Researcher: The target is an NTP pyrophosphohydrolase from Actinomycetaceae, possibly just one domain of it: MTVEIRVTHEDNSYEQYAVAREPVADPEAWTTVSWDNGGAEPFTIQVHPEEVFTGEQAVPVFRAYIEDGTLPPADLLRRLDI

The starting antibody Fv, numbered sequentially along each chain, is: VH: DVQLQESGPGLVKPSQSLSLTCSVTGYSITSFNSWNWIRQFPGNKLEWMGYISSSGNTYYNPSLKNRVSITRDTSKNQFFLKLNSVTAEDTARYYCTRLGLTDTYWGQGTLVTVSA VL: DIVMTQSQKFMSTSVGDRVSITCKASQNVGHNVAWYQQKPGQSPKLLIYSASNRATGVPDRFTGSGSGTDFTLTINNMKSEDLADYFCQQSFSLPYTFGAGTKLELK

This is the structural model for those sequences.
């Protein structure tokens, strides 16, 4: 699975970031993640290997956000095109 | 309210080790984030020294040539800096920090002078 | 290591001026640049994150721009309380690196 966060501003503009589990070692290395959404073709995205989570690995990220309102460190965030 | 406070000796002799403590209140150092040491030299140059993650993994600036180690005591909610084999060029103000994307927290910094 | 270069160490300015401080990265860092303000006797304070977003409580006269290698912090309508040191910092890859800083001074 992948984890993304959205930062929303008062004017309803926003940024969206892919979260990494650890610092990205090679910014030129990409892998494909896909999942079946019930459509004819699966959704696919390209992420860094460090941006792929197990469900258990994602729990600390969600807990910090929900319980503390805390966002990840800047080196674990990659801004997505919007 | 998250606060960080540095403590330790302000004077260290050359060739000895510098040891500092960061005491954190208002947030658990085991919650997802990273806990940094950054120093500021005379002349205001800033240098990131390294961090310890919430899971205990450490990442160091290679410029310190393995002289640095960062450890923690989760029961006291503290993390530590050790810098070995110091010289006068290690004289700086040392900060502990939490550098989130939108929220940064810095201690007040502690001056460490390396002098005979 | 990614080198962050602030080519001007000092800038003379006047209240009301528009001031632009530049920072150049030695390689593409995307949007992973922050700007900090530091006043005498204080710790650095985050002004801009992700190259162009103001941190909470930062006046809108501060704007950040750029991506890739060339970044600019602009202060519109300079005020006396804006006299400080300004640092850019990249968070694209470890080690984090800072520019050498730009000090704003009154003419």
């Amino acid at each position: 699975m992948t984890v993304e966060i959205r930062v929303t501003h008062e004017d309803n503009s926003y940024e969206q970031y892919a979260v990494a589990r650890e610092p990205v070692a090679d910014p030129e290395a990409w892998t494909t993640v896909s999942w079946d959404n019930g459509g004819a073709e699966p959704f696919t995205i390209q992420v860094h290997p460090e941006e792929v989570f197990t469900g258990e690995q994602a729990v600390p990220v969600f807990r910090a956000y929900i319980e503390d309102g805390t966002l990840p460190p800047a080196d674990l965030l990659r801004r997505l095109d919007i | 309210d998250v606060q960080l406070q540095e403590s330790g000796p302000g004077l260290v002799k050359p060739s000895q080790s510098l040891s500092l403590t960061c005491s954190v209140t208002g947030y658990s150092i085991t919650s997802f984030n990273s806990w940094n040491w950054i120093r500021q030299f005379p002349g205001n140059k800033l240098e990131w020294m390294g961090y310890i993650s919430s899971s205990g993994n450490t990442y160091y600036n290679p410029s310190l040539k393995n002289r640095v180690s960062i450890t923690r005591d989760t029961s006291k909610n503290q993390f530590f800096l050790k810098l070995n084999s110091v010289t006068a060029e290690d004289t700086a103000r040392y900060y502990c920090t939490r550098l989130g994307l939108t929220d940064t927290y810095w201690g007040q910094g502690t001056l460490v002078t390396v002098s005979a | 290591d990614i080198v962050m270069t602030q080519s001007q160490k000092f800038m003379s300015t006047s209240v009301g001026d528009r001031v632009s401080i530049t920072c150049k990265a030695s390689q593409n860092v995307g949007h992973n640049v922050a700007w900090y303000q530091q006043k005498p006797g204080q710790s650095p304070k985050l002004l801009i994150y992700s190259a162009s977003n103001r941190a909470t409580g930062v006046p809108d006269r501060f704007t950040g721009s750029g991506s890739g290698t060339d970044f600019t912090l602009t202060i519109n309508n300079m005020k006396s309380e804006d006299l400080a040191d300004y640092f850019c910092q990249q968070s694209f890859s470890l080690p984090y690196t800072f520019g050498a800083g730009t000090k704003l001074e009154l003419k």

Modeller: All structures and binding effects here are a model's predictions, presumably reasonable guesses but not measurements.

Researcher: With H: and L: marking the heavy and light chains, and target residues unprefixed, take H:Y27P in CDR-H1. The tyrosine lies against D68 and T70 and hydrogen-bonds to T70. Is the mutation harmful or helpful?

Modeller: Neither, the prediction suggests. Proline makes no lasting target contact, so the tyrosine's interactions seem dispensable. The starting design remains the reference.

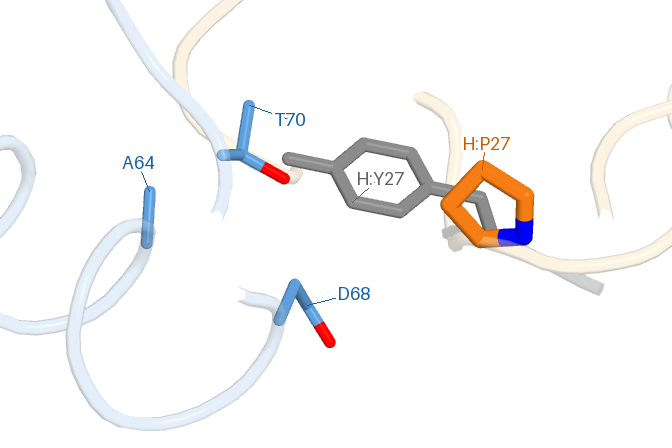
H:Y27P near A64, D68 and T70, with the old side chain gray, the new one orange and target residues blue. Each close-up shows one of several predicted models, with close polar atoms joined by dashes; the discussion ignores those that don't recur across predictions.

Researcher: The next mutant combines L:S52D in CDR-L2 with L:Y96F in CDR-L3. The serine only grazes R79, while the tyrosine touches and hydrogen-bonds to D75. True or false: predicted binding changes very little.

Modeller: False; it improves, and this becomes the reference. L:D52 forms a salt bridge with R79, while L:F96 stays against D75 without the hydrogen bond. The charge pair is a plausible cause, but the two mutations' contributions can't be separated.

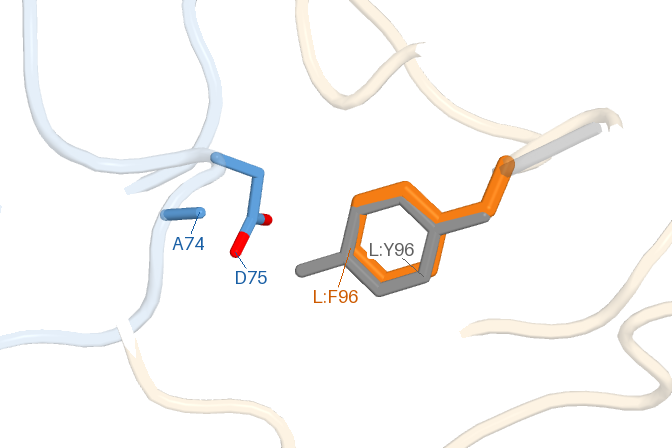
L:Y96F with target residues A74 and D75.

Researcher: In CDR-L1, L:N32 hydrogen-bonds to the backbone of A74 and L77. Would you estimate that L:N32Y strengthens, weakens or preserves binding?

Modeller: Weakens, by this estimate. Tyrosine keeps the bond to L77 and leans on L77 and R78, but the bond to A74 goes. L:S50 also loses its packing against Y17, and L:S91 against A74. The compact amide probably fits this stretch of backbone better than a ring.

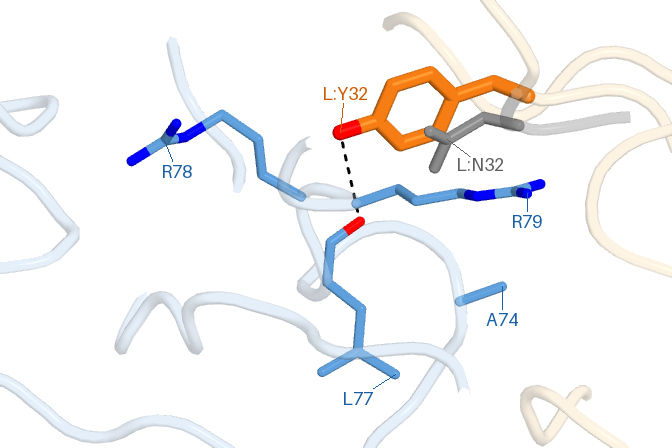
L:N32Y beside A74, L77, R78 and R79.

Researcher: Its neighbour L:H31 rests against R79. Does L:H31A hurt or help?

Modeller: Neither, as modelled, so the reference stays. Alanine still touches R79, and L:Y49 gains a hydrogen bond to E15. The imidazole ring appears unnecessary here.

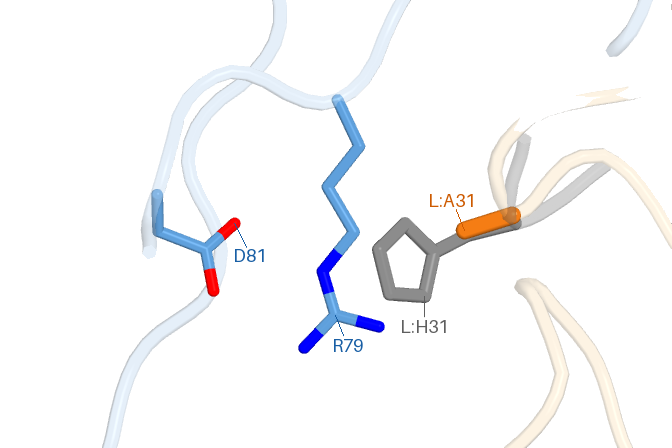
L:H31A near R79 and D81.

Researcher: Now H:F32M with H:Y59L. The phenylalanine in CDR-H1 contacts P60, V61, A64, T70, L71 and P72, and the tyrosine in CDR-H2 contacts P23. True or false: the pair makes little difference to predicted binding.

Modeller: False; it deteriorates. Methionine retains V61, A64, T70 and P72 but loses P60 and L71. Leucine still reaches P23, while H:Y51 comes away from D75. A broad ring may cover this largely hydrophobic patch better than a flexible chain, though either mutation could be responsible.

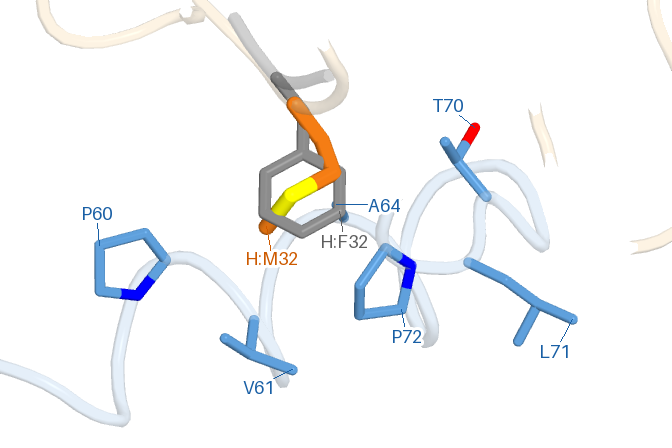
H:F32M among P60, V61, A64, T70, L71 and P72.

Researcher: H:S34 in CDR-H1 sits against P73, and L:D52 has its salt bridge to R79. What is your estimate for H:S34E together with L:D52Q?

Modeller: Much weaker binding, by this estimate. The model finds no placement it trusts, so the new contacts are unknown. Glutamate might crowd the P73 loop or repel D75, and neutral glutamine cannot form a salt bridge, but I can't apportion the damage.

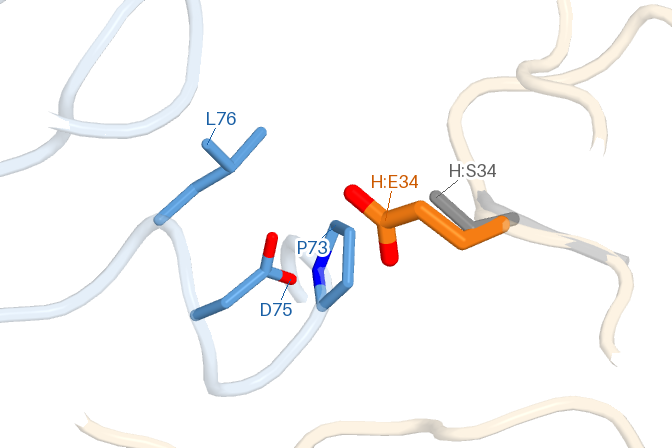
H:S34E, with the mutant overlaid on the reference pose, near P73, D75 and L76.

Researcher: Back to H:Y59, against P23. Is H:Y59K alone harmful or helpful?

Modeller: Harmful, according to the prediction. Lysine finds no consistent partner, despite the acidic E22 nearby. H:Y51 moves onto P23 and gives up its packing and hydrogen bond with D75. Positive charge seems unwelcome here, though the contacts don't show why.

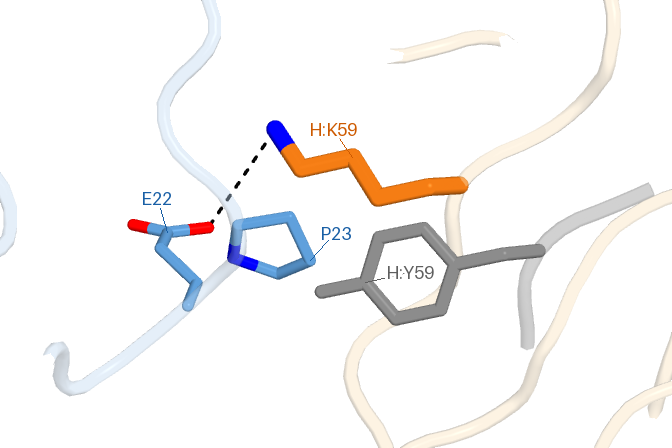
H:Y59K near E22 and P23.

Researcher: L:F96 lies against D75. True or false: L:F96H leaves predicted binding much as it is.

Modeller: False; it improves, and this mutant is the new reference. Histidine keeps the contact, and L:S91 now touches D75 too. A smaller, polar ring probably suits a carboxylate better than phenylalanine does, although no hydrogen bond from the histidine appears.

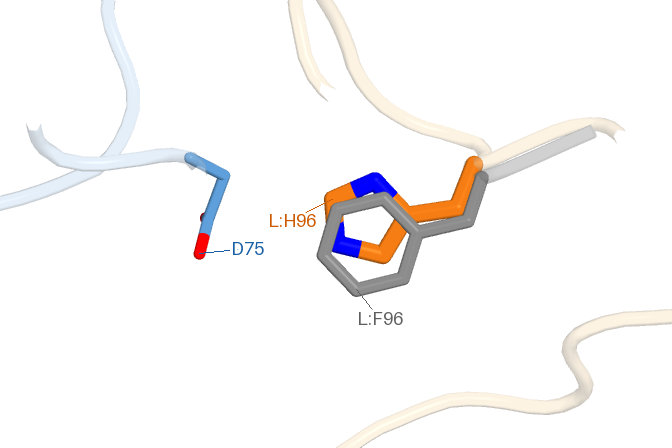
L:F96H beside D75.

Researcher: H:N33 in CDR-H1 only brushes T70, L71 and P73. Do you expect H:N33G to strengthen, weaken or preserve binding?

Modeller: I expect it to weaken binding. Glycine retains just a faint contact with P73. Elsewhere, H:Y27 gains a hydrogen bond to T70, H:Y59 one to E22, and H:F32 reaches V19, so the contacts hardly explain the loss. Glycine may make the loop too flexible.

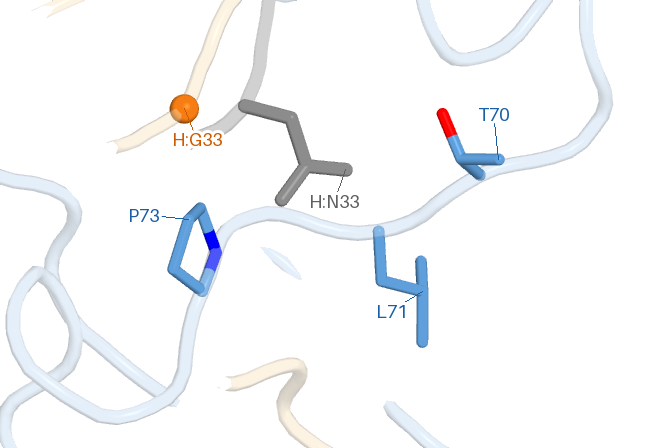
H:N33G near T70, L71 and P73.

Researcher: L:S50 in CDR-L2 nestles against Y17 and hydrogen-bonds to both Y17 and R79, with a backbone bond to R79 as well. Is L:S50W harmful or helpful?

Modeller: Very harmful, in the model. Tryptophan touches Y17, A74 and R79 but makes none of those hydrogen bonds. L:H31 loses R79, and even the heavy chain's contacts shift. This site appears to need a small polar residue, and added bulk doesn't compensate.

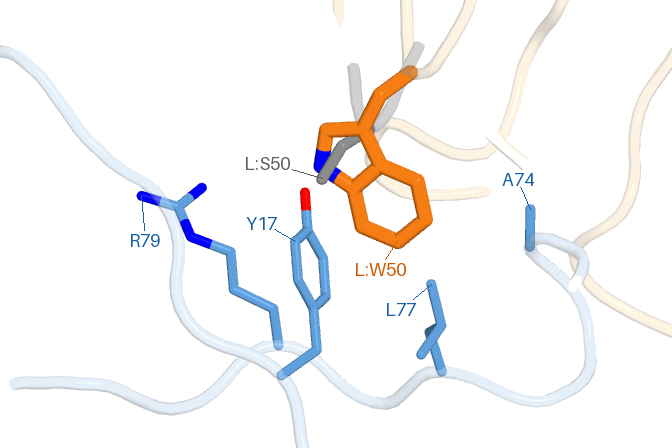
L:S50W among Y17, A74, L77 and R79.

Researcher: Consider H:Y27H with H:Y59L. The first tyrosine touches D68 and T70, the second P23. True or false: predicted binding hardly changes.

Modeller: True, and the reference stands. Histidine keeps only D68, to which H:S31 gains a hydrogen bond. Leucine makes no stable contact, and H:Y51 lets go of D75. Tolerance of H:Y59L here casts suspicion on H:F32M in the earlier pair, although the backgrounds differ.

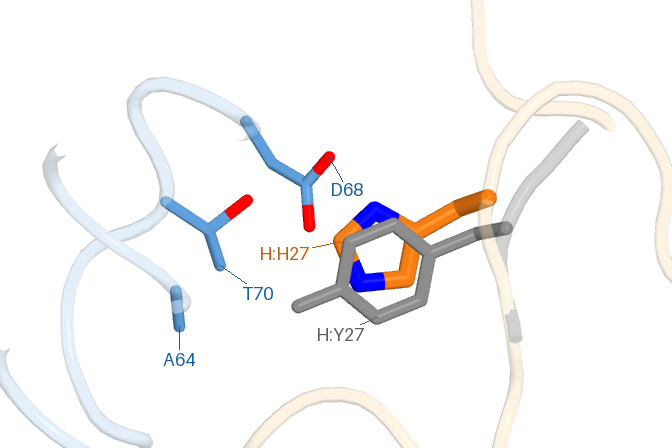
H:Y27H near A64, D68 and T70.

Researcher: The reference therefore still has H:Y59 on P23. What is your best estimate of how H:Y59D affects binding?

Modeller: It strengthens it, by this estimate, and the mutation is carried forward. Aspartate has no persistent target contact itself. Instead, H:S34 gains a hydrogen bond to D75, and H:F32 trades P73 for V19 and R21. H:Y51 releases D75, but it does so with lysine and leucine too, so that can't explain their differing outcomes. The benefit seems indirect, perhaps a resettling of the heavy-chain loops.

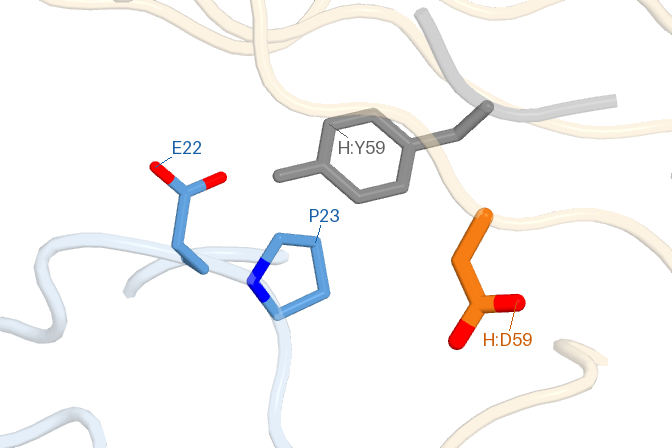
H:Y59D near E22 and P23.

Researcher: H:N36, in CDR-H1, hydrogen-bonds to D75. Would H:N36F harm or help?

Modeller: It is predicted to do severe harm. Phenylalanine touches D75 but cannot donate a hydrogen bond. H:S34 also loses L76, H:L101 loses Y17, and H:R98 loses its bond to the L71 backbone. The ring probably deprives the carboxylate of a partner while pushing the surrounding surfaces apart.

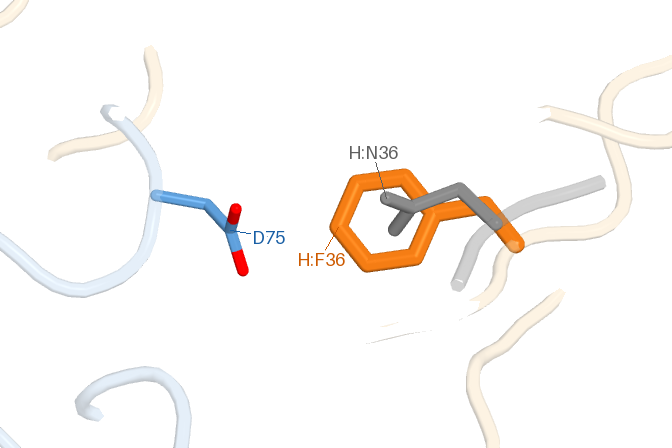
H:N36F beside D75.

Researcher: Take H:N33S with H:G100L. The asparagine now rests on P73, and the glycine in CDR-H3 just skims P73 and A74. True or false: predicted binding is largely unaffected.

Modeller: False; it deteriorates sharply. Serine scarcely reaches P73, while leucine presses against T70 and P73. H:L101 gains a backbone hydrogen bond with P72, but H:Y27 loses T70, H:F32 loses R21 and H:S34 loses L76. Leucine may be wedging into a tight space, yet shortening H:N33 was unfavorable before, so both could contribute.

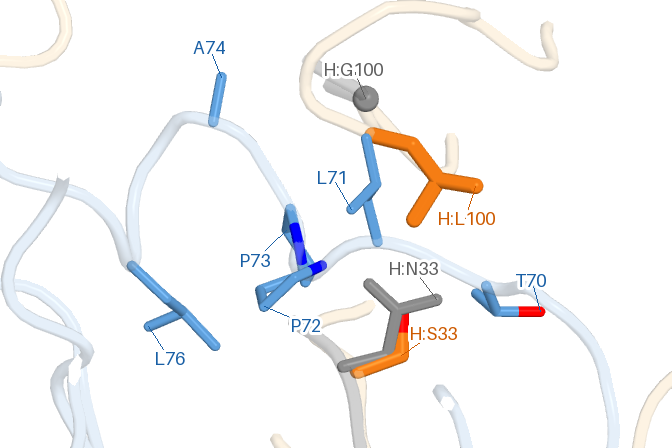
H:G100L and H:N33S around T70, L71, P72, P73, A74 and L76.

Researcher: L:H96 sits against D75. Do you estimate that L:H96Y, restoring the original residue, strengthens, weakens or preserves binding?

Modeller: Weakens, by this estimate. Tyrosine touches P23 and D75 and hydrogen-bonds to both the side chain and backbone of D75, but H:N36 loses its own bond to D75. Tyrosine may displace a more useful partner. Histidine is thus favored over both larger rings, possibly because it is polar yet leaves room.

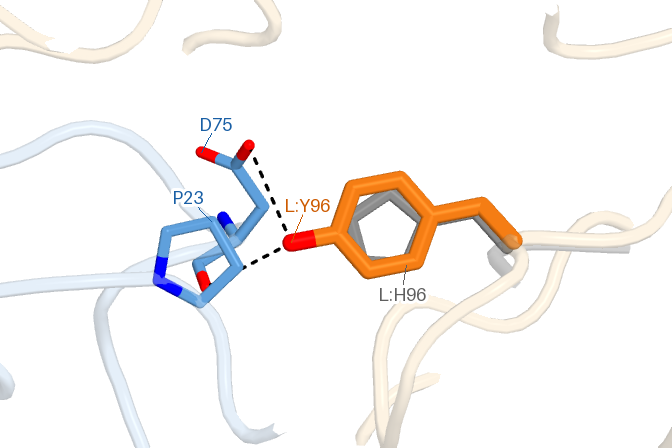
L:H96Y with P23 and D75.

Researcher: In the present reference, H:Y27 touches only T70. Is H:Y27H on its own harmful or helpful?

Modeller: Neither, as predicted. Histidine keeps the T70 contact, and the reference is unchanged. Together with the proline result, this suggests the position contributes little.

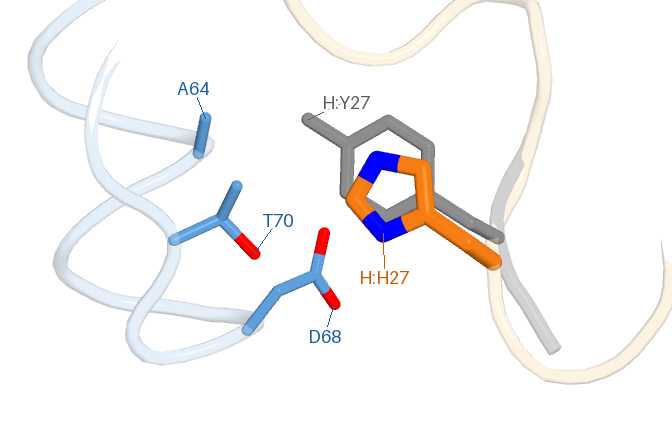
H:Y27H alone, near A64, D68 and T70.

Researcher: Which design comes out best overall?

Modeller: The one carrying H:Y59D, L:S52D and L:Y96H, the last reached through phenylalanine. It is predicted to bind far better than the start, with a confidently modelled interface. Its sequence is: VH: DVQLQESGPGLVKPSQSLSLTCSVTGYSITSFNSWNWIRQFPGNKLEWMGYISSSGNTDYNPSLKNRVSITRDTSKNQFFLKLNSVTAEDTARYYCTRLGLTDTYWGQGTLVTVSA VL: DIVMTQSQKFMSTSVGDRVSITCKASQNVGHNVAWYQQKPGQSPKLLIYSADNRATGVPDRFTGSGSGTDFTLTINNMKSEDLADYFCQQSFSLPHTFGAGTKLELK

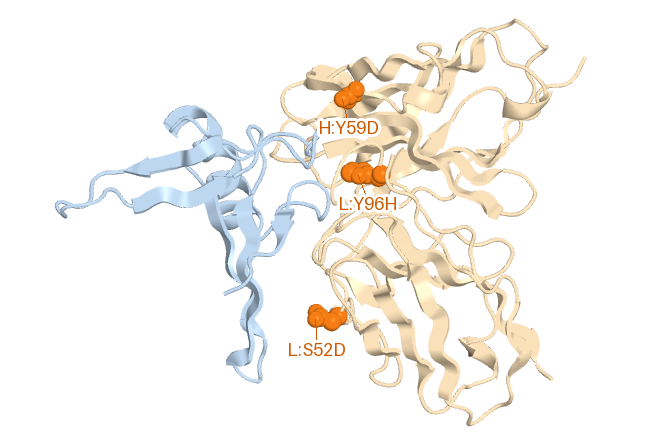
The whole final complex, with the target pale blue, the binder pale orange and side chains that differ from the start as orange spheres.

Researcher: So what does this target want from a binder?

Modeller: The predictions favor a close, polar fit around the stretch from P73 to R79. D75 is central, with hydrogen bonds from H:N36 and H:S34 and the compact ring of L:H96 alongside. L:N32 bonds to the L77 backbone, and the small L:S50 to Y17 and R79. An acidic residue at L:52 pairs with R79, though its benefit is never isolated.

Hydrophobic contact comes from H:F32, probably best left aromatic, over V19, P60, V61, P72 and L76, and from H:L101 against Y17, A74 and L77. In the final model, H:Y51, H:S53, H:S55 and H:N57 hydrogen-bond to E22, and CDR-L3 lines the loop from P23 to P27, but most of these residues are untested. At H:59, aspartate is preferred and lysine disfavored, while H:Y27 and L:H31 tolerate the replacements tried.

Above all, the predictions argue against large rings in place of H:N36, L:S50 or L:N32. They also suggest keeping H:N33 and, less certainly, keeping H:S34 and H:G100 small. Extra contacts from a bigger side chain seem a poor trade when they cost an existing hydrogen bond.